Scientist: What surface does this nanobody cover on its target, a PqqD family protein from Ilumatobacter sp.? Here are the sequences.

Target: MSRGHDGVVTRGRTRRGSDVVWRAVPGFVTVASIDGTSVRASGSATAVWNLLPSADAEPIDVDEIVTRLAAEYRADEDEVRADTLRTLAAWEEIGCAVREP

Starting nanobody: QVQLVESGGGPVEAGGSLRLSCAASGRTFSISNMAWFRQAPGKEREFLSVLTWGGDLISIADSVKGRFTMSRDPAKITVYLQMNGLKPEDTAVYYCAADLTGIIRDEPRPSDFDDWGQGTQVTVSS

Folding the sequences together gives this model.
Amino acid sequence: MSRGHDGVVTRGRTRRGSDVVWRAVPGFVTVASIDGTSVRASGSATAVWNLLPSADAEPIDVDEIVTRLAAEYRADEDEVRADTLRTLAAWEEIGCAVREP
Amino acid sequence: QVQLVESGGGPVEAGGSLRLSCAASGRTFSISNMAWFRQAPGKEREFLSVLTWGGDLISIADSVKGRFTMSRDPAKITVYLQMNGLKPEDTAVYYCAADLTGIIRDEPRPSDFDDWGQGTQVTVSS
Repeated sequence: MSRGHDGVVTRGRTRRGSDVVWRAVPGFVTVASIDGTSVRASGSATAVWNLLPSADAEPIDVDEIVTRLAAEYRADEDEVRADTLRTLAAWEEIGCAVREP
Repeated sequence: QVQLVESGGGPVEAGGSLRLSCAASGRTFSISNMAWFRQAPGKEREFLSVLTWGGDLISIADSVKGRFTMSRDPAKITVYLQMNGLKPEDTAVYYCAADLTGIIRDEPRPSDFDDWGQGTQVTVSS
């Protein structure tokens, strides 16, 4: 496995961060990390969130997330990969997702 | 990549109104949220308002609440900022920004947005 560019991991396995609190509401998900960052997620961010295992579960391959979302939205896999990686990086920056080799 | 072009700025007298437009092109299907920011001379960029791509308001800054309204034309790849009751302190370059992640902080920051327009100048005279 190799990293893509500028610290963005292009592959690997991922799951939700530890001590993350979340709640689904109509149209979006609110998520708060342990450091107190609170966000609202909608659209593809919610779709990615729903595929992330809990912090104490076996992580999922990023490639599997891409495959599932590309199939669900009948979209080009390369474009879905780019969007998924961008979304995962955003979740990781706020501590709501973690990546493993 | 999403390209954004703002328009509709210009000079206006205090108490007046302007409507800014932001046209999006390119990979617009990737857009999750759209925002307006402004930057007054010598200041940092200030968050104004953010909508979902579907047109639902996520938040609006207290400083402009009741005077500014952000909207989207459902038939176009365009968002608007209606500015009423303009004051000299509203003088700034106004920027449109796109969030491609779908994740919005409670206090949105310029670094949270992926693509930006070049800006349009609004100058409010007394």

Colleague: At the start, it covers a strand and loop running from target Ser38 to Ser42, and helical surface beside them, including Ala45, Arg86, Ala90 and Trp91. CDR3 makes most of the contacts. Numbering is sequential along each chain rather than by an antibody scheme. Every structure and binding outcome here is computed, with nothing measured.

Scientist: The first mutant is Leu100Ile, in CDR3. What does the leucine touch?

Colleague: It rests against target Arg86. The mutation brings a predicted gain, so this becomes the working design. Isoleucine lies against target Asp83 instead. Binder Ser32 and Asn33 pick up hydrogen bonds to the target loop and Thr52 meets Ser42, though binder Asp106 loses one to Ser38. Branching nearer the backbone may seat CDR3 so that the other loops can reach.

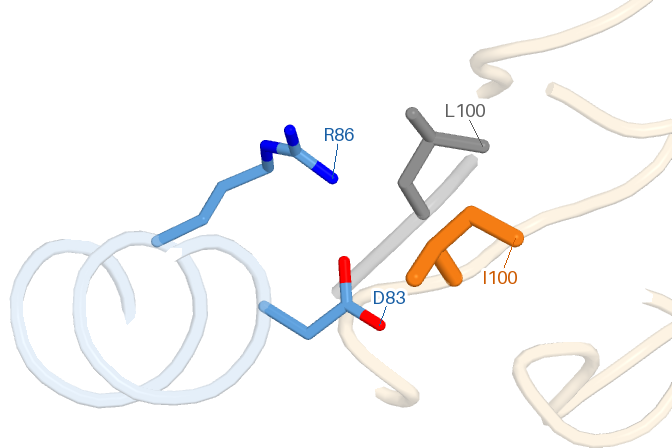
Leu100Ile beside target Asp83 and Arg86, with the old side chain gray, the new one orange and target residues blue. Here and below, any dashes link polar atoms that lie close in one sampled model; the discussion ignores those that don't recur across predictions.

Scientist: What about Ile104Val, further along CDR3?

Colleague: Ile104 forms a backbone hydrogen bond with the backbone of target Arg40. Predicted binding is essentially unchanged, and isoleucine stays. Valine keeps the same bond, which presumably has little need of the extra carbon.

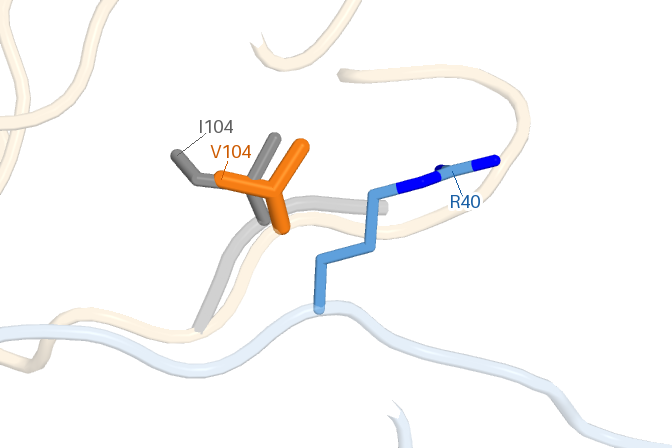
Ile104Val with target Arg40.

Scientist: And Asp114Leu?

Colleague: This CDR3 aspartate has no consistent contact with the target. Replacing it gives a predicted loss. Leucine only grazes target Arg86, and binder Arg27 now sits near that same arginine. Removing a negative charge may leave those positive charges less well compensated.

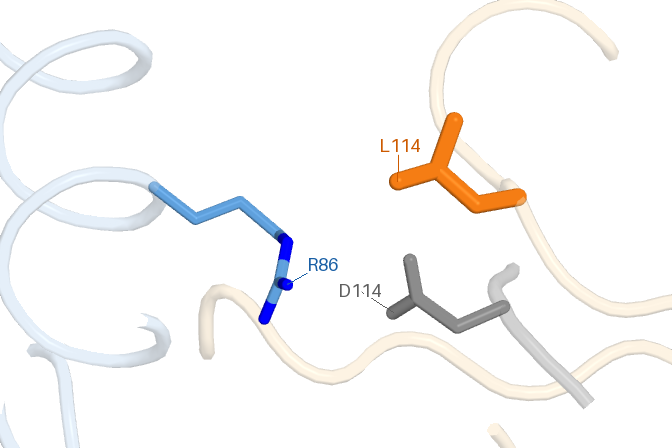
Asp114Leu near target Arg86.

Scientist: How does Ser32Thr fare in CDR1?

Colleague: The serine lies against target Gly43 and hydrogen-bonds to the backbone of Ser44, while its own backbone bonds to Ser42. The predicted loss is large, and the mutant has no reliable placement on the target. Threonine keeps the hydroxyl, so its added methyl group probably crowds a close fit.

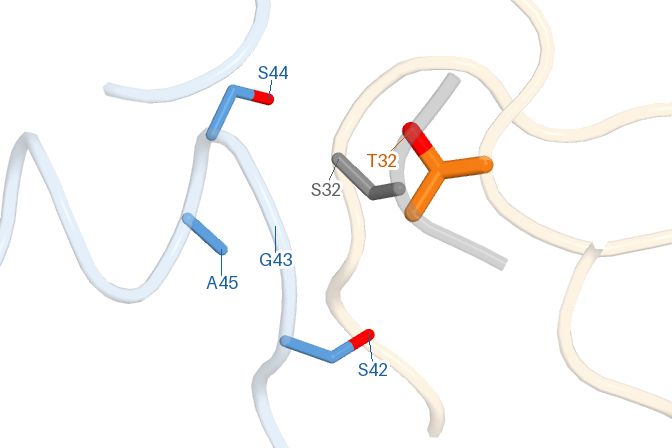
Ser32Thr beside target Ser42, Gly43, Ser44 and Ala45.

Scientist: What happens with Arg105Ser in CDR3?

Colleague: Arg105 only brushes target Ser38, Glu93 and Ile94, yet the mutant shows a predicted loss. Serine makes glancing contact with Ser38 and Val39. Such light contacts explain little, though a long, positive side chain may benefit from being near Glu93.

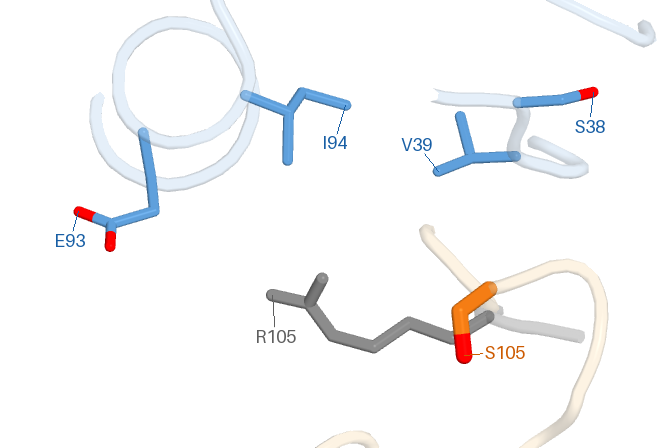
Arg105Ser with target Ser38, Val39, Glu93 and Ile94.

Scientist: And its neighbor, with Asp106Glu?

Colleague: In the working design, Asp106 forms a salt bridge with target Arg40. The prediction comes out about level, so aspartate stays. Glutamate gives up the bridge and just skims Ser38, which suggests that this charge pair contributes little.

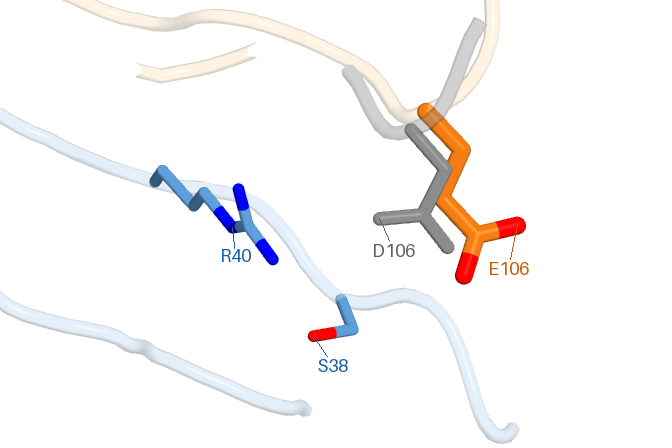
Asp106Glu with target Ser38 and Arg40.

Scientist: What does Ser32His do?

Colleague: It replaces the serine nestled against target Ser42, Gly43 and Ser44, and the result is a predicted loss. Histidine does contact and hydrogen-bond to Ser44. However, binder Asp56 and Ile58 leave target Gly27 and Phe28, and binder Thr101 loses a backbone bond to Ala45. The ring seems to be accommodated at the expense of contacts elsewhere.

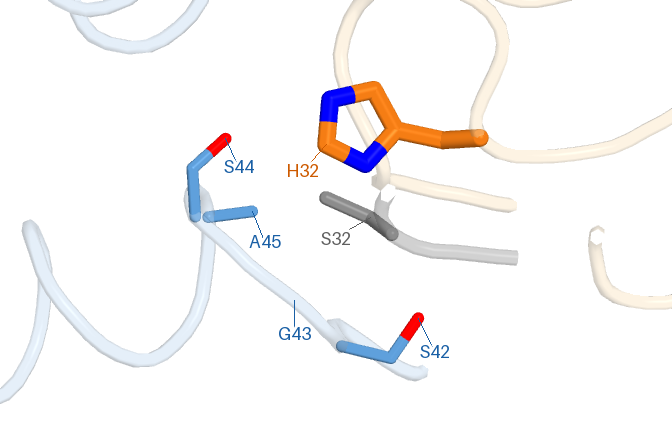
Ser32His beside target Ser42, Gly43, Ser44 and Ala45.

Scientist: Next is Ile103Val. Where does that isoleucine sit?

Colleague: It reaches from CDR3 into a hydrophobic patch between strand and helices, made of target Val39, Ala45, Ala90 and Trp91. Here the predicted gain is large, and the mutant becomes the working design. The nanobody shifts, putting valine against Ala90 and Ile94. Binder Phe29 now lies on Ser44 and Tyr73 and forms a backbone bond with Ser44, while binder Ser32, Asn33 and Thr52 give up some earlier loop contacts. The smaller side chain probably permits a better seating of the whole binder.

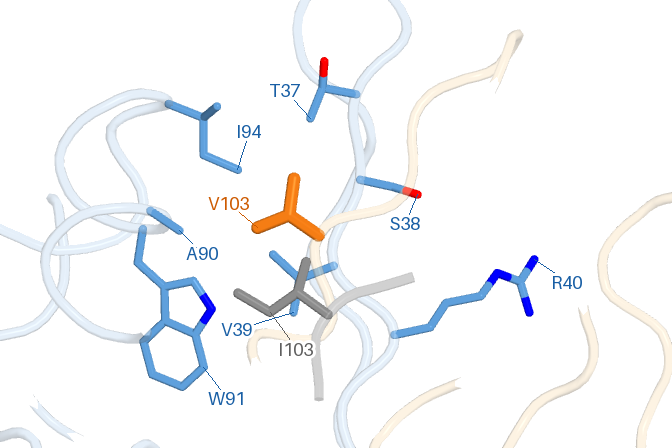
Ile103Val among target Val39, Arg40, Ala90, Trp91 and Ile94.

Scientist: In that arrangement, what about Ile31Tyr in CDR1?

Colleague: Ile31 hydrogen-bonds to target Ser42 through its backbone. Tyrosine causes a large predicted loss, leaving no trustworthy model of the complex. It could in principle make the same bond, so its bulky ring may clash or distort CDR1.

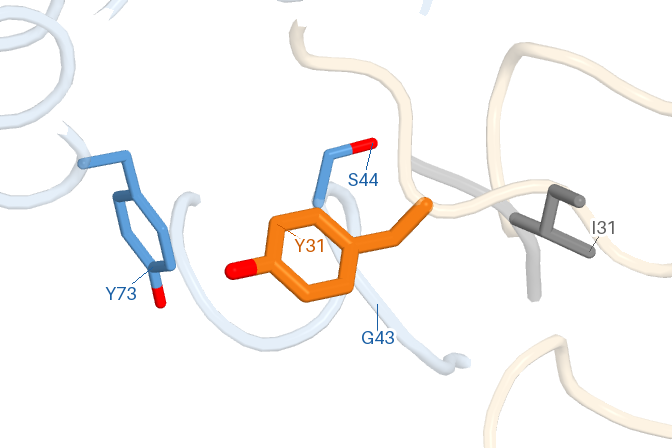
Ile31Tyr near target Gly43, Ser44 and Tyr73.

Scientist: And Ser32Leu?

Colleague: Ser32 now sits against target Ala41 and hydrogen-bonds with Ser42 through both backbone and side chain. This too is a large predicted loss, with no dependable binding position. Leucine adds bulk and removes the hydroxyl. Since threonine and histidine also lose ground, the site appears to favor something both small and polar.

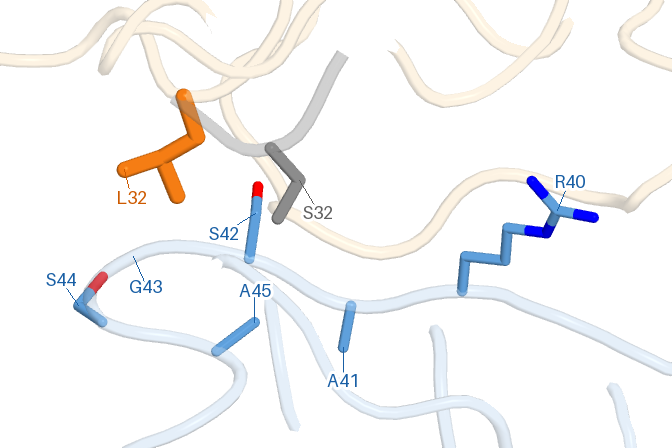
Ser32Leu along the target segment from Arg40 to Ala45.

Scientist: What comes of Gly102Thr in CDR3?

Colleague: The glycine pairs backbone to backbone with target Arg40. A large predicted loss follows, and the docking becomes uncertain. Glycine can approach a strand closely and adopt backbone angles that are difficult for threonine, and either property could matter here.

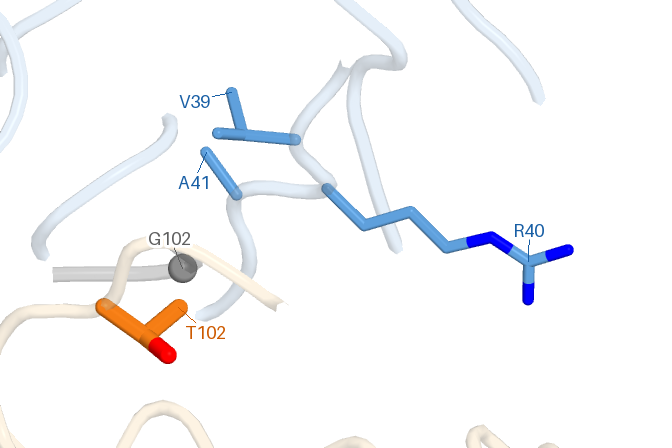
Gly102Thr beside target Val39, Arg40 and Ala41.

Scientist: Suppose Phe29Asn and Arg105Tyr come together?

Colleague: Phe29 in CDR1 covers target Ser44, Tyr73 and Ala75 and bonds to the Ser44 backbone, while Arg105 hydrogen-bonds to Thr37. The pair produces a large predicted loss. The binder moves, Asn29 finds no lasting contact, and binder Ile31 and Ser32 lose bonds to Ser42. Tyr105 does lie against Thr37, Val39 and Ile94 and bond to Glu93. Losing the phenylalanine as an anchor is a plausible cause, but the two effects can't be separated.

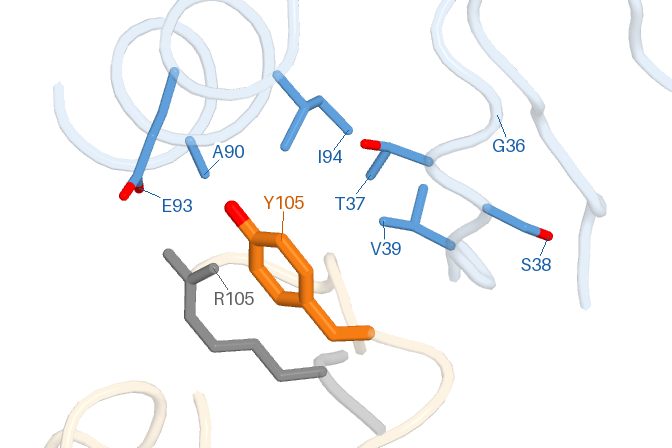
Arg105Tyr with target Thr37, Val39, Glu93 and Ile94.

Scientist: How about Asn33Asp with Ile100Val?

Colleague: Asn33 in CDR1 hydrogen-bonds to the backbone of target Arg40, and Ile100 spans Asp83 and Arg86. Together the mutations give a predicted loss. Asp33 has no stable contact, valine retains only Arg86, and binder Arg105 and Asp106 lose bonds to Thr37 and Gly36. Aspartate lacks asparagine's hydrogen-bond donor and valine has less reach, so either could be responsible.

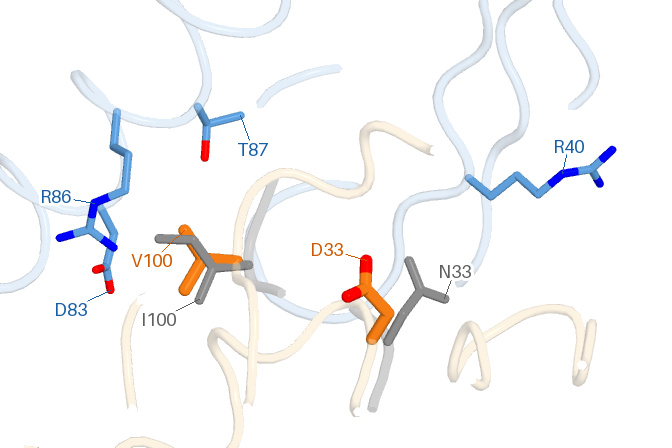
Ile100Val and Asn33Asp with target Arg40, Asp83, Arg86 and Thr87.

Scientist: And Ile58Leu with Ile100Leu?

Colleague: Ile58 in CDR2 leans on target Arg40, and Ile100 on Asp83 and Arg86. The outcome is a predicted loss. Leu58 keeps its contact, but Leu100 only grazes Ala45, Arg86 and Thr87, and binder Phe29 slips off Ala75. That fits the earlier preference for isoleucine at position 100, although Leu58 may contribute.

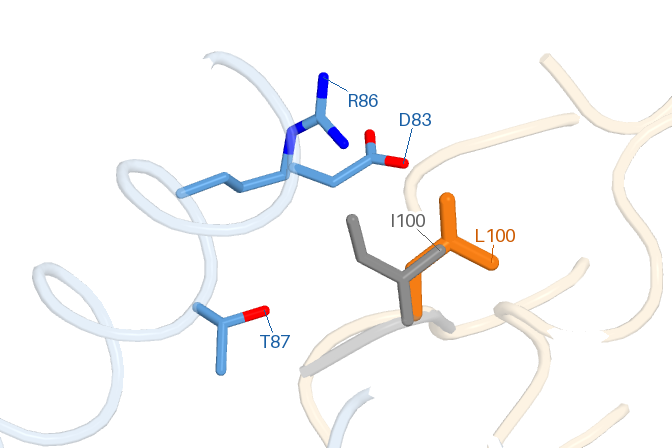
Ile100Leu near target Asp83, Arg86 and Thr87.

Scientist: What about Ser30Thr plus Trp53Leu?

Colleague: Ser30 in CDR1 lightly touches target Ser44 and Asp83, and Trp53 in CDR2 skims Ser42. The combination yields a predicted gain and is carried forward as the working design. The new side chains make equally faint contacts. Around target Arg40, however, binder Thr52 adds a hydrogen bond and packing, and Leu57 takes over from Ile58, while the bonds to Thr37 and Gly36 go. The benefit may be indirect, through a resettled CDR2, and neither mutation can be credited alone.

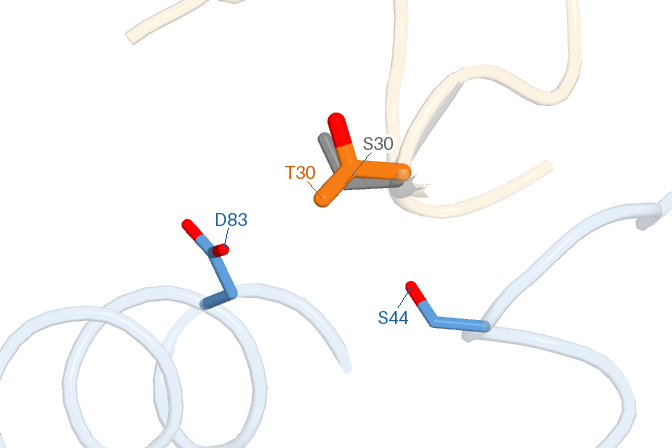
Ser30Thr near target Ser44 and Asp83.

Scientist: Back in CDR3, how does Thr101Gln do?

Colleague: Thr101 nestles against target Arg86, Thr87 and Ala90, and its backbone hydrogen-bonds to Trp91. Glutamine brings a predicted loss. It keeps those contacts except Arg86, but binder Thr52 and Ser59 lose hydrogen bonds to Arg40, and Leu57 also leaves it. A compact, branched residue may fit this helix in a way that keeps CDR2 in place.

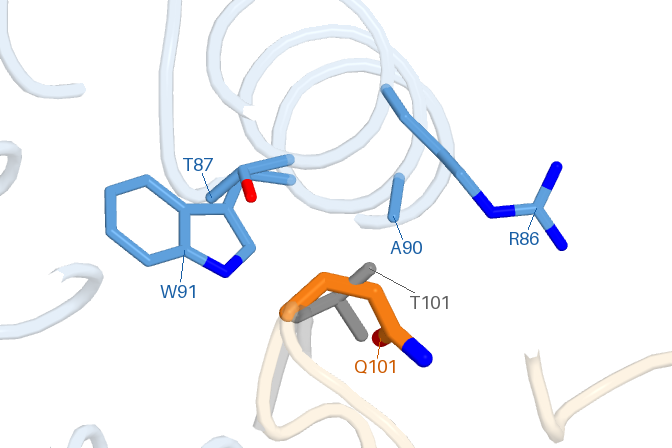
Thr101Gln against target Arg86, Thr87, Ala90 and Trp91.

Scientist: And Thr52Glu together with Val103Ile?

Colleague: Thr52 in CDR2 contacts target Phe28 and Arg40 and hydrogen-bonds to the latter, while Val103 rests on Ala90 and Ile94. This mutant suffers a large predicted loss. Glu52 forms a salt bridge with Arg40 and a hydrogen bond to Ser42, but the binder shifts. Ile103 returns to its original patch, and binder Gly102 and Ile104 resume their starting backbone pairings. Binder Arg27 loses Glu79 and Asp83, and Phe29 loses its Ser44 bond. Isoleucine probably restores the earlier seating, though the glutamate's share is unknown.

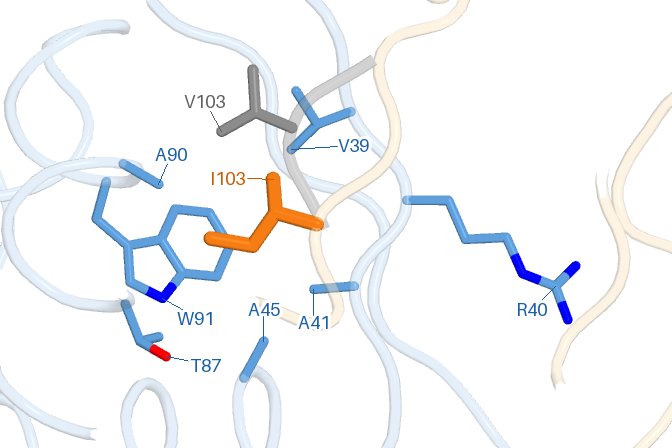
Val103Ile among target Val39, Ala45, Ala90 and Trp91.

Scientist: What happens with Thr30Gln and Asp112Ser?

Colleague: Thr30 has only faint contact with target Ser44 and Asp83, as does Asp112 in CDR3 with Arg86. The two add up to a predicted loss. Gln30 reaches Asp83 and hydrogen-bonds to it, but Ser112 has no regular contact, binder Leu57 leaves Arg40, and binder Arg105 loses its salt bridge with Glu93. Removing a negative charge near Arg86 may hurt, as it seems to with Asp114Leu, but this pair doesn't isolate the effect.

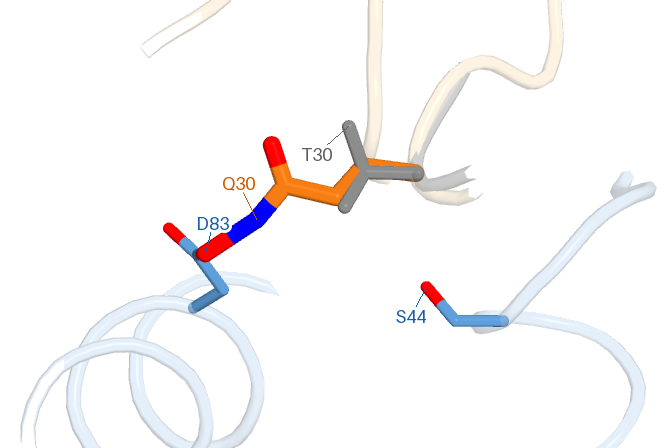
Thr30Gln with target Ser44 and Asp83.

Scientist: Which design comes out best overall?

Colleague: The one carrying Ser30Thr, Trp53Leu, Leu100Ile and Ile103Val. It shows a large predicted gain over the start, and its interface is modelled with confidence.

Final nanobody: QVQLVESGGGPVEAGGSLRLSCAASGRTFTISNMAWFRQAPGKEREFLSVLTLGGDLISIADSVKGRFTMSRDPAKITVYLQMNGLKPEDTAVYYCAADITGVIRDEPRPSDFDDWGQGTQVTVSS

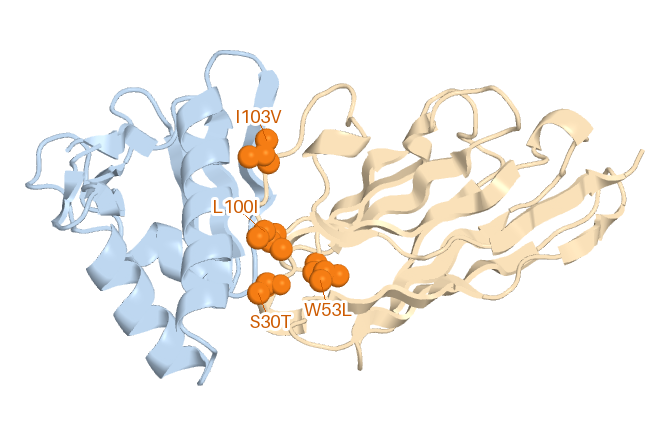
The whole final complex, with the target pale blue, the binder pale orange and side chains that differ from the start as orange spheres.

Scientist: So what does this target want from a binder?

Colleague: The predictions favor a close backbone fit along the target's strand and loop. Binder Ile104 pairs with Ser38, Gly102 with Arg40, and Phe29 with Ser44, while Ile31, Ser32 and Asn33 add hydrogen bonds between them. That fit is best served by glycine at 102 and a small, polar serine at 32, and probably by an aromatic ring at 29 against Tyr73.

On the helical side, they favor compact, branched binder residues: isoleucine at 100, threonine at 101 and especially valine at 103. Binder Thr52, Leu57 and Ser59 gather around target Arg40. Complementary charges complete the interface, with binder Arg27 meeting Glu79 and Asp83, Arg105 meeting Glu93, and Asp114 meeting Arg86.

The predictions argue against added bulk at binder positions 31, 32 and 101 to 103, and against stripping the charge from 105 or 114. They also warn against judging a mutation by a new hydrogen bond or salt bridge alone, since several mutants that make one lose contacts elsewhere and are predicted to bind less well.